# Shaping a minibinder for an archaeal hydrolase

An arginine stands at the start of a helix, just after two glycines, offering both a positive charge and backbone hydrogen-bonding groups. It marks our site on the target, putative 2'-deoxynucleoside 5'-phosphate N-hydrolase 1 from Archaea.

Target sequence: MRIFFAGSIRGGRSMLPVYIHIVEMLKKQGHEVVSEHVASAGLEKIEARITDEEIFNNDVGFIDECECLVADVTIPSIGVGYEVGYAVSRSKHVLCVYREDAKVSAMVRGNKLVISVSYKNMEELEKMLALHLQSKIK

Starting binder, a 63-residue helical miniprotein: NSEEVERFIELAAEALETAEDPEGLFRLFNRSLDAYSEEDGAFSEEEVREIKKRLRKVLEENQ

The two are predicted to dock like this:
Amino acid sequence: MRIFFAGSIRGGRSMLPVYIHIVEMLKKQGHEVVSEHVASAGLEKIEARITDEEIFNNDVGFIDECECLVADVTIPSIGVGYEVGYAVSRSKHVLCVYREDAKVSAMVRGNKLVISVSYKNMEELEKMLALHLQSKIK
Amino acid sequence: NSEEVERFIELAAEALETAEDPEGLFRLFNRSLDAYSEEDGAFSEEEVREIKKRLRKVLEENQ
Repeated sequence: MRIFFAGSIRGGRSMLPVYIHIVEMLKKQGHEVVSEHVASAGLEKIEARITDEEIFNNDVGFIDECECLVADVTIPSIGVGYEVGYAVSRSKHVLCVYREDAKVSAMVRGNKLVISVSYKNMEELEKMLALHLQSKIK
Repeated sequence: NSEEVERFIELAAEALETAEDPEGLFRLFNRSLDAYSEEDGAFSEEEVREIKKRLRKVLEENQ
């Protein structure tokens, strides 16, 4: 399945290992991550000199290409919140994951079009990804 | 700051223990740490050095 991954880097730099690991878990489970550059954005960012409009258009373009958006919403982010809302508006499958001690907005947890699940550790996270994304696309 | 470093290491170590390719994941962590500037909320050079050292030890102990 083609997946867009979203996670807040600026507000959650300590969460970066989780985001990288989510992308690797998704690949291990047989998915194509169309936004791999987001989880590895720092690897490409050094040379990037693009406008805010270009960033926005690229971002929504990748979401339009995906079949599913997966977001870690542990760290509150306007950007991630927008990406979730945009994916819903485009009739994408949306899975939000978050650490069990996170305060997650009702805009995510109360949205019936979004699957949102907590995880307590990386093992549970991998199980949740496999459970909620399996058999979506052959 | 030292709390963010400790949390990064804790989460990264847990990920390395779960990963099917821990050495590959460790390399991805290192590339990401090197690529981010402090202006983007990245860790300082000293913090990056400490993180890499401690994660390498975690990787070696899991082998």

None of these binders has been made or tested, so every structure and binding outcome is a prediction. Mutations are always in the binder, and each variant is built from and compared with the best so far, called the working design.

## Variant 1

Binder E14 touches target N121 and M122, hydrogen bonding to the latter's backbone. Binder T18 also meets M122, and binder Y36 rests on target I9, L16 and G42. Do E14->I, T18->E and Y36->H compromise binding?

Result: Yes, predicted binding is severely compromised, and no reliable pose emerges. Isoleucine cannot make glutamate's side-chain hydrogen bond, and histidine offers less hydrophobic surface than tyrosine; either may matter.

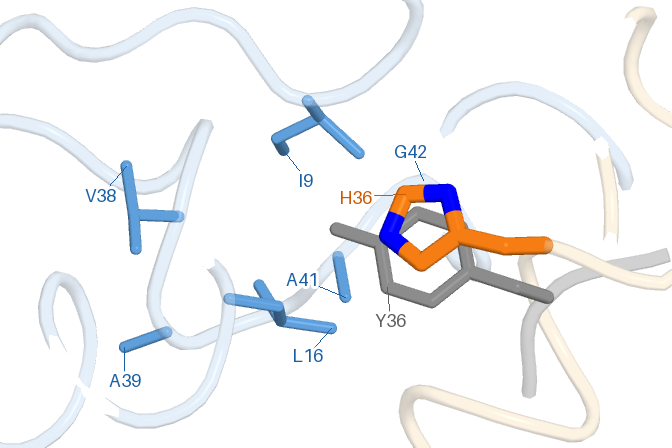
Y36->H near target I9, L16 and G42, with the old side chain gray, the new one orange and target residues blue. Dashes in these pictures mark polar contacts in a single prediction; the text follows the consensus of the predictions, so the two can differ.

## Variant 2

Binder L11 lies against target M15 and V18, and binder A35 against target L43. Do L11->Y and A35->E leave the target more firmly bound?

Result: No, predicted binding is about as firm, and the working design stays. The tyrosine reaches further, adding target S14 and R99, while the glutamate only grazes target S40 and L43. Binder E4 loses its salt bridge to target R13, so gains and losses may cancel.

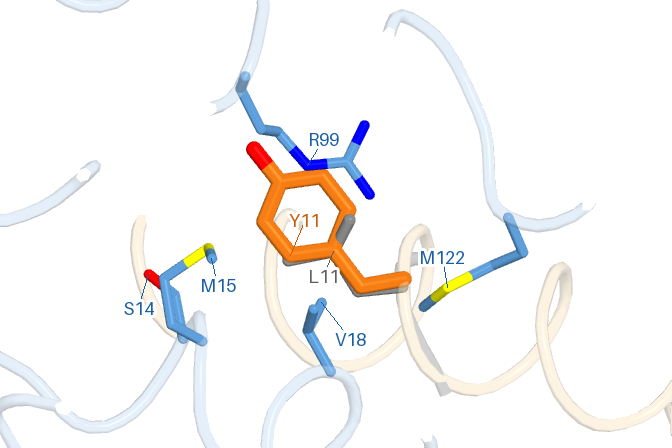
L11->Y beside target S14, M15, V18 and R99.

## Variant 3

Binder E39 brushes target R10, and binder F43, in a loop, leans on target R13. Suppose we introduce E39->L and F43->P: what happens to binding?

Result: It is predicted to weaken sharply, with no dependable placement. Proline removes the aromatic ring and restricts the backbone, plausibly spoiling the loop's fit around the arginine.

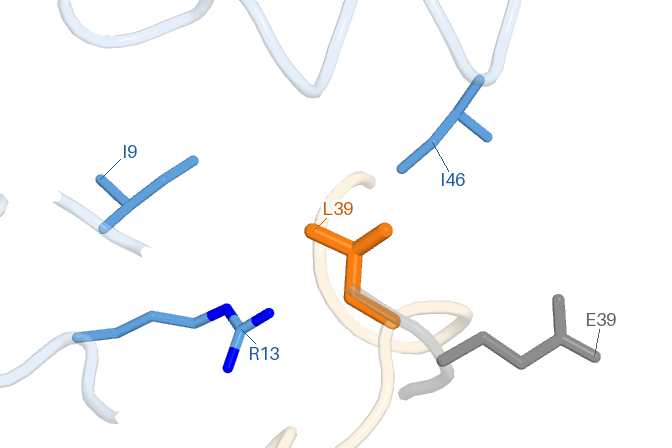
E39->L with target I9, R13 and I46.

## Variant 4

Binder F8 covers target S14, L16 and P17, while binder S32 skims target L16, I20 and A39. Do F8->L and S32->K harm binding?

Result: Yes, the predicted loss is large, and the pose is uncertain. Leucine lacks the flat ring that suits a proline surface, and lysine may be too long and charged for serine's largely hydrophobic surroundings.

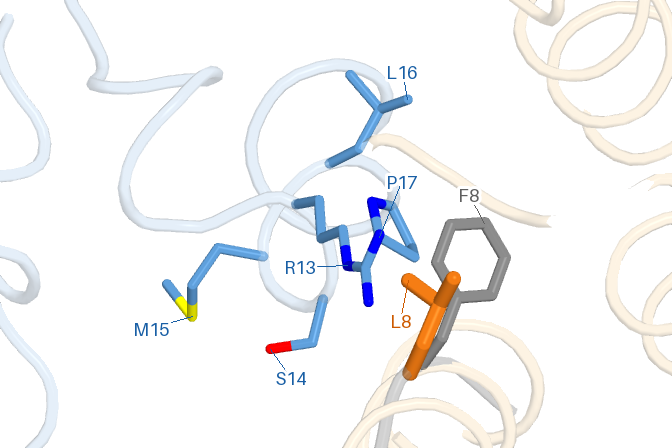
F8->L by target S14, L16 and P17, with the variant laid onto the earlier pose.

## Variant 5

Binder F8 and S32 sit as just described, and binder L28 rests against target I20 and E24. Do F8->T, L28->T and S32->I give a firmer hold?

Result: No, the modelled hold is weaker, and the binder cannot be placed with confidence. Two hydrophobic side chains become small and polar, which probably costs more than the isoleucine supplies.

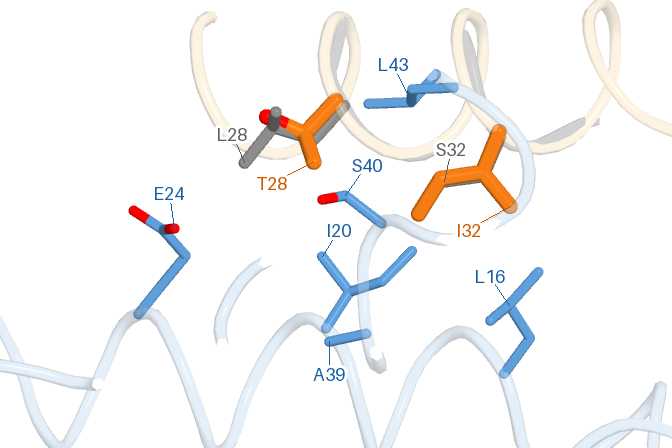
S32->I and L28->T near target L16, I20, E24 and A39, with the variant laid onto the earlier pose.

## Variant 6

Binder F29 contacts target P17 and I20, binder Y36 covers target I9, L16 and G42, and binder K53 has no steady partner. What follows from F29->M, Y36->E and K53->R?

Result: Predicted binding weakens, and the binder docks differently. The glutamate hydrogen bonds to target S8, S77 and the backbone of I9 and R10. The arginine meets target E47, and the methionine only grazes target I9 and L16. These polar contacts apparently cannot replace the aromatic packing.

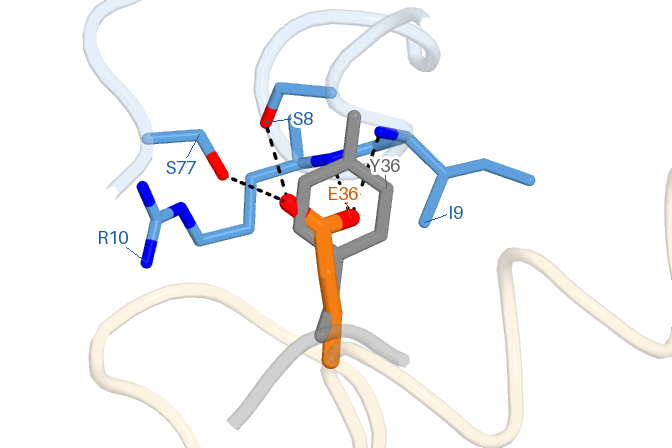
Y36->E among target S8, I9, R10 and S77, with the old binder laid onto the new pose.

## Variant 7

Binder F8 spans target S14, L16 and P17, and the backbone of binder A42 hydrogen bonds to target R13. Is binding compromised by F8->N and A42->F?

Result: Yes, badly, according to the prediction, which finds no trustworthy pose. Polar asparagine is a poor substitute against leucine and proline, though the bulky newcomer in the loop could share the blame.

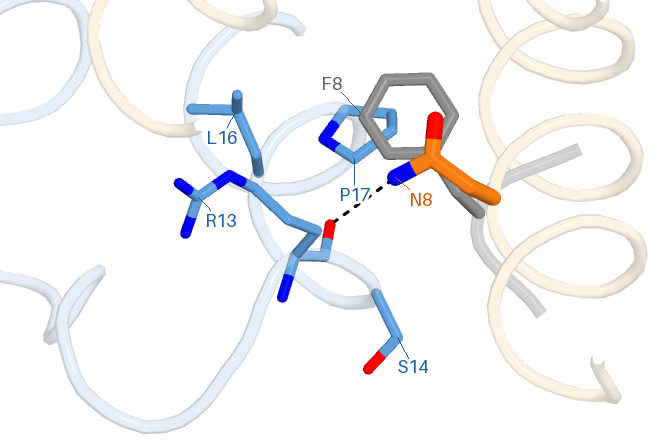
F8->N beside target S14, L16 and P17.

## Variant 8

Binder F29 lies on target P17 and I20, binder Y36 lies on target I9, L16 and G42, and binder D40 brushes target R10 and K45. Do F29->Y, Y36->I and D40->E tighten binding?

Result: No, binding is expected to be looser, and the placement is unreliable. Isoleucine may not reach as far as the tyrosine it replaces, and the added hydroxyl at binder position 29 may dislike its nonpolar neighbours.

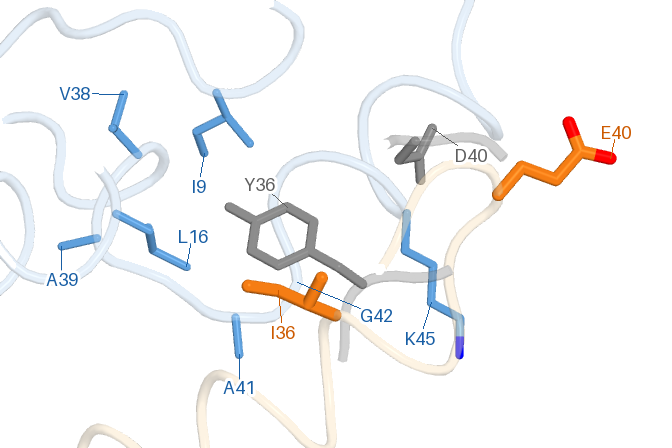
Y36->I and D40->E near target I9, L16, G42 and K45.

## Variant 9

Binder F8 meets target S14, L16 and P17, and binder L28 meets target I20 and E24. What would F8->I and L28->V do?

Result: They greatly weaken predicted binding and leave the pose unresolved. Both replacements are hydrophobic, but they are smaller and less favorable in helices, suggesting that size and shape matter too.

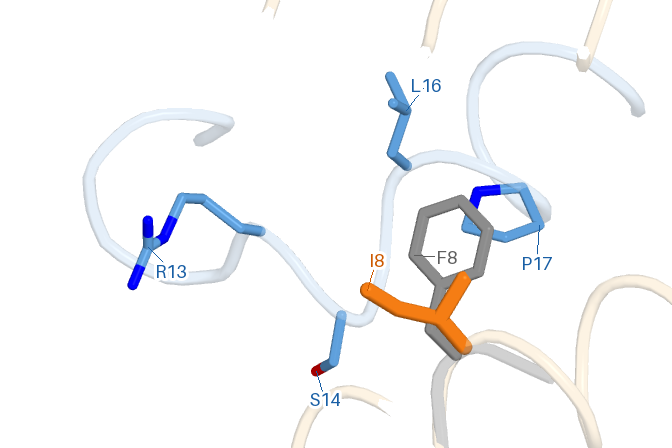
F8->I beside target S14, L16 and P17.

## Variant 10

Binder A12 touches target P17, binder G24 has no steady partner, and binder A35 touches target L43. Do A12->G, G24->Y and A35->E compromise binding?

Result: No, they strengthen predicted binding, and this becomes the working design. The glycine, tyrosine and glutamate only skim target P17, E24 and L43, respectively, so the contacts do not explain the gain.

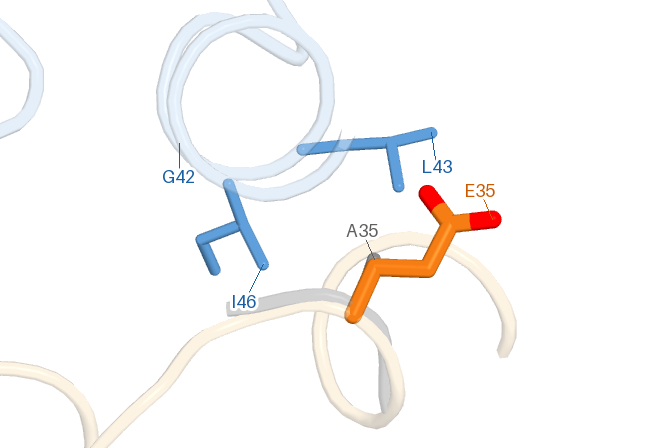
A35->E near target G42, L43 and I46.

## Variant 11

Binder L11 rests on target M15 and V18, and binder F43 on target R13. Is the target held more firmly with L11->Y and F43->Y?

Result: Yes, more firmly in the prediction, and both are kept. Binder Y11 retains leucine's partners and hydrogen bonds to target R99. Binder Y43 lies against target R13 and L16 and hydrogen bonds to the R13 backbone. Binder D40 and E47 gain salt bridges to target R10 and R13, respectively, although binder G41 loses its backbone bond to R13.

Tyrosine plausibly suits these spots by pairing a ring with a hydroxyl. Since L11->Y brings no net gain in variant 2, F43->Y or the changed background probably contributes.

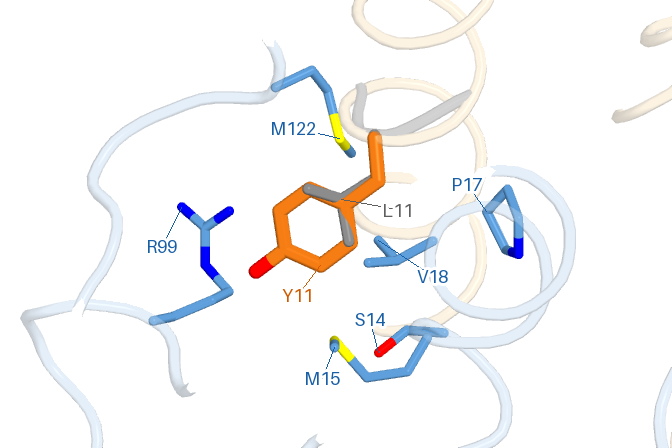
L11->Y with target M15, V18 and R99.

## Variant 12

Binder T18 touches target M122, and binder E39 now lies against target I46. Suppose we make T18->S and E39->L: how does binding respond?

Result: It is predicted to improve, and both carry forward. The serine keeps target M122, the leucine settles against target L43, and binder Y36 gains a hydrogen bond to the backbone of target A39. Leucine may suit this hydrophobic neighbourhood better than glutamate. Its success here points toward F43->P as the trouble in variant 3.

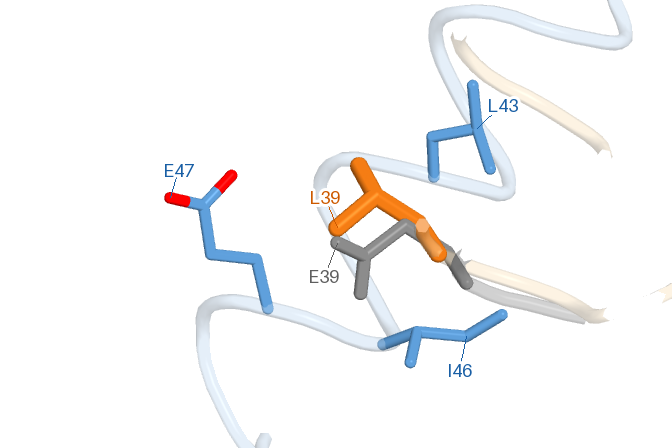
E39->L beside target L43, I46 and E47.

## Variant 13

Binder Y11 contacts target M15, V18 and R99, binder A15 touches target H21, and binder Y24 grazes target E24. Does binding suffer with Y11->P, A15->L and Y24->P?

Result: Yes, predicted binding collapses, and no convincing pose remains. Proline lacks the backbone NH that a helix uses for hydrogen bonding, so placing one in each of the first two helices likely distorts the binding face. The leucine cannot be judged separately.

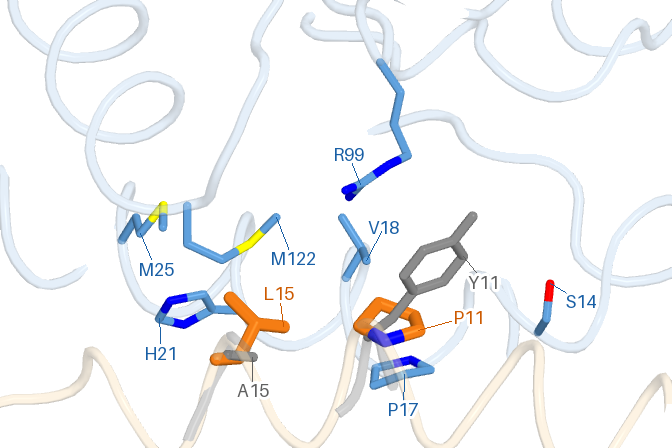
Y11->P and A15->L near target V18, H21 and R99, with the variant laid onto the earlier pose.

## Variant 14

Binder A15 touches target H21, and binder L28 lies against target I20 and E24. Do A15->V and L28->Y make binding firmer?

Result: No, it is predicted to be far less firm. The valine reaches target P17, V18, H21 and M122, and the tyrosine keeps leucine's partners. However, binder L25 loses target H21 and binder E35 loses target L43. Perhaps the added bulk displaces the second helix.

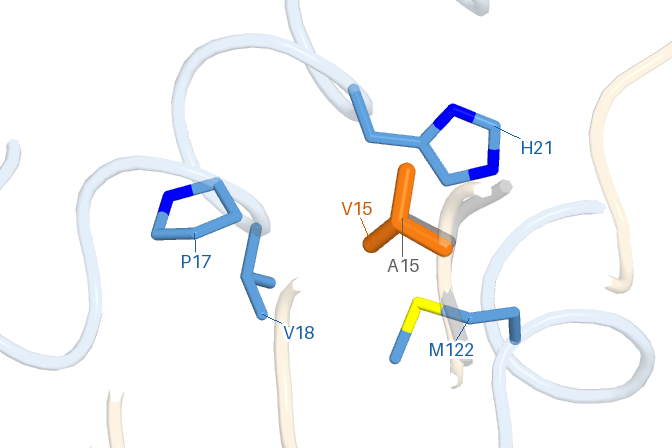
A15->V among target P17, V18, H21 and M122.

## Variant 15

Binder E10 has no steady partner, binder A15 touches target H21, and the backbone of binder A42 bonds to target R13. What happens with E10->R, A15->V and A42->I?

Result: Predicted binding improves, making this the working design. The valine again nestles among target P17, V18, H21 and M122. The isoleucine keeps the backbone bond and lies against target R10 and R13, while the new arginine finds no steady partner. Binder S32 and E35 gain hydrogen bonds to the backbone of target A39 and A41, respectively, as binder Y36 releases A39.

Fuller hydrophobic packing may explain the gain. With valine tolerated here, L28->Y is the likelier problem in variant 14.

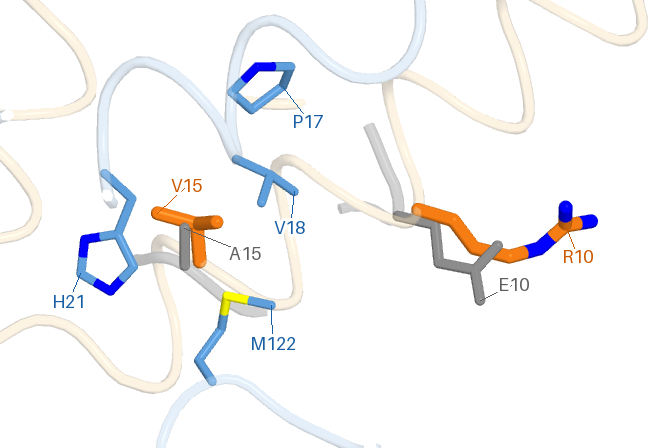
A15->V and E10->R, shown with target P17, V18, H21 and M122.

## Variant 16

Binder E4 forms a salt bridge with target R13, binder L28 rests on target I20 and E24, and binder E38 has no steady partner. Do E4->R, L28->Y and E38->K compromise binding?

Result: Yes, predicted binding falls steeply. The arginine loses the salt bridge and only skims target G11, G12 and S14, and the lysine has no lasting contact. The tyrosine meets target I20, S40 and A41 and bonds to the A39 backbone, which binder S32 releases. Charge reversal and crowding may both hurt, despite a new salt bridge from binder D40 to target R13.

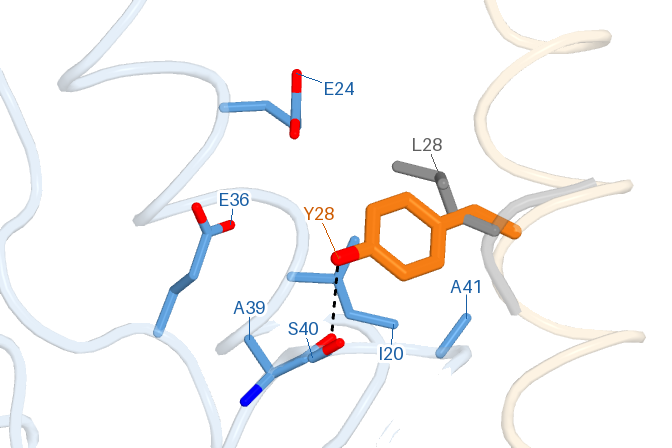
L28->Y near target I20, A39, S40 and A41.

## Variant 17

Binder E4 pairs with target R13, binder E14 now forms a salt bridge with target R99 and touches target M122, and binder L28 meets target I20 and E24. Do E4->V, E14->D and L28->M secure the target more firmly?

Result: No, the predicted hold is much weaker. The valine touches only target G12, the aspartate just brushes target R99 and M122, and the methionine keeps only target I20. Binder D40 pairs with target R13, but binder Y36 loses target I9, A41 and the H37 backbone. The lost glutamate salt bridges probably contribute, as valine is uncharged and aspartate shorter.

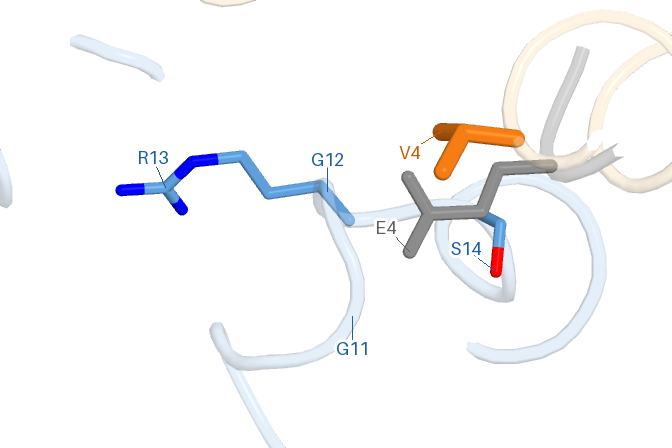
E4->V beside target G11, G12, R13 and S14.

## What this target wants

Variant 15 is the best design, predicted to bind far better than the start and in a confidently modelled pose. It carries E10->R, L11->Y, A12->G, A15->V, T18->S, G24->Y, A35->E, E39->L, A42->I and F43->Y.

Final sequence: NSEEVERFIRYGAEVLESAEDPEYLFRLFNRSLDEYSELDGIYSEEEVREIKKRLRKVLEENQ

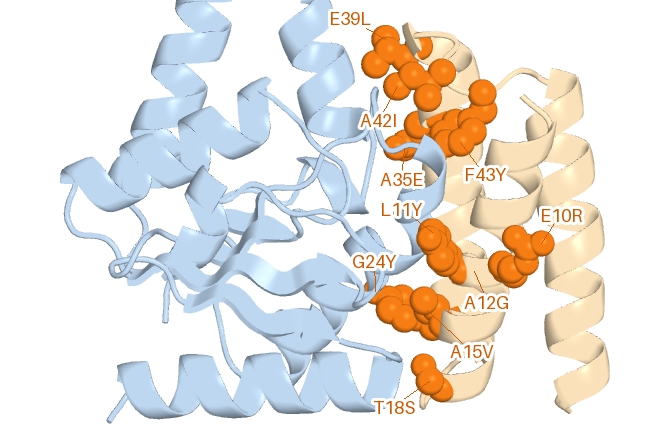
The final complex, with the target pale blue, the binder pale orange and side chains that differ from the start as orange spheres.

The predictions favor a hydrophobic center on target I9, L16, P17 and I20, covered by aromatic binder F8, F29 and Y36 and by the leucine at binder position 28. Every variant replacing one of these fares worse, although none changes it alone. Nearby, target M15 and V18 accommodate binder Y11, and the hollow by target H21 and M122 suits the small, branched binder V15.

Around that center, the predictions favor acidic side chains opposite the target's basic ones: binder E4 and E47 at target R13, binder D40 at target R10, binder E14 at target R99 and binder E20 at target K28. Binder I42 and Y43 add packing and hydrogen bonds at target R13, while binder S32, E35 and Y36 bond to exposed target backbone.

They disfavor shrinking the central aromatics, resizing binder L28, stripping or shortening the acids at binder positions 4 and 14, and putting proline into the binding helices or the loop beside target R13.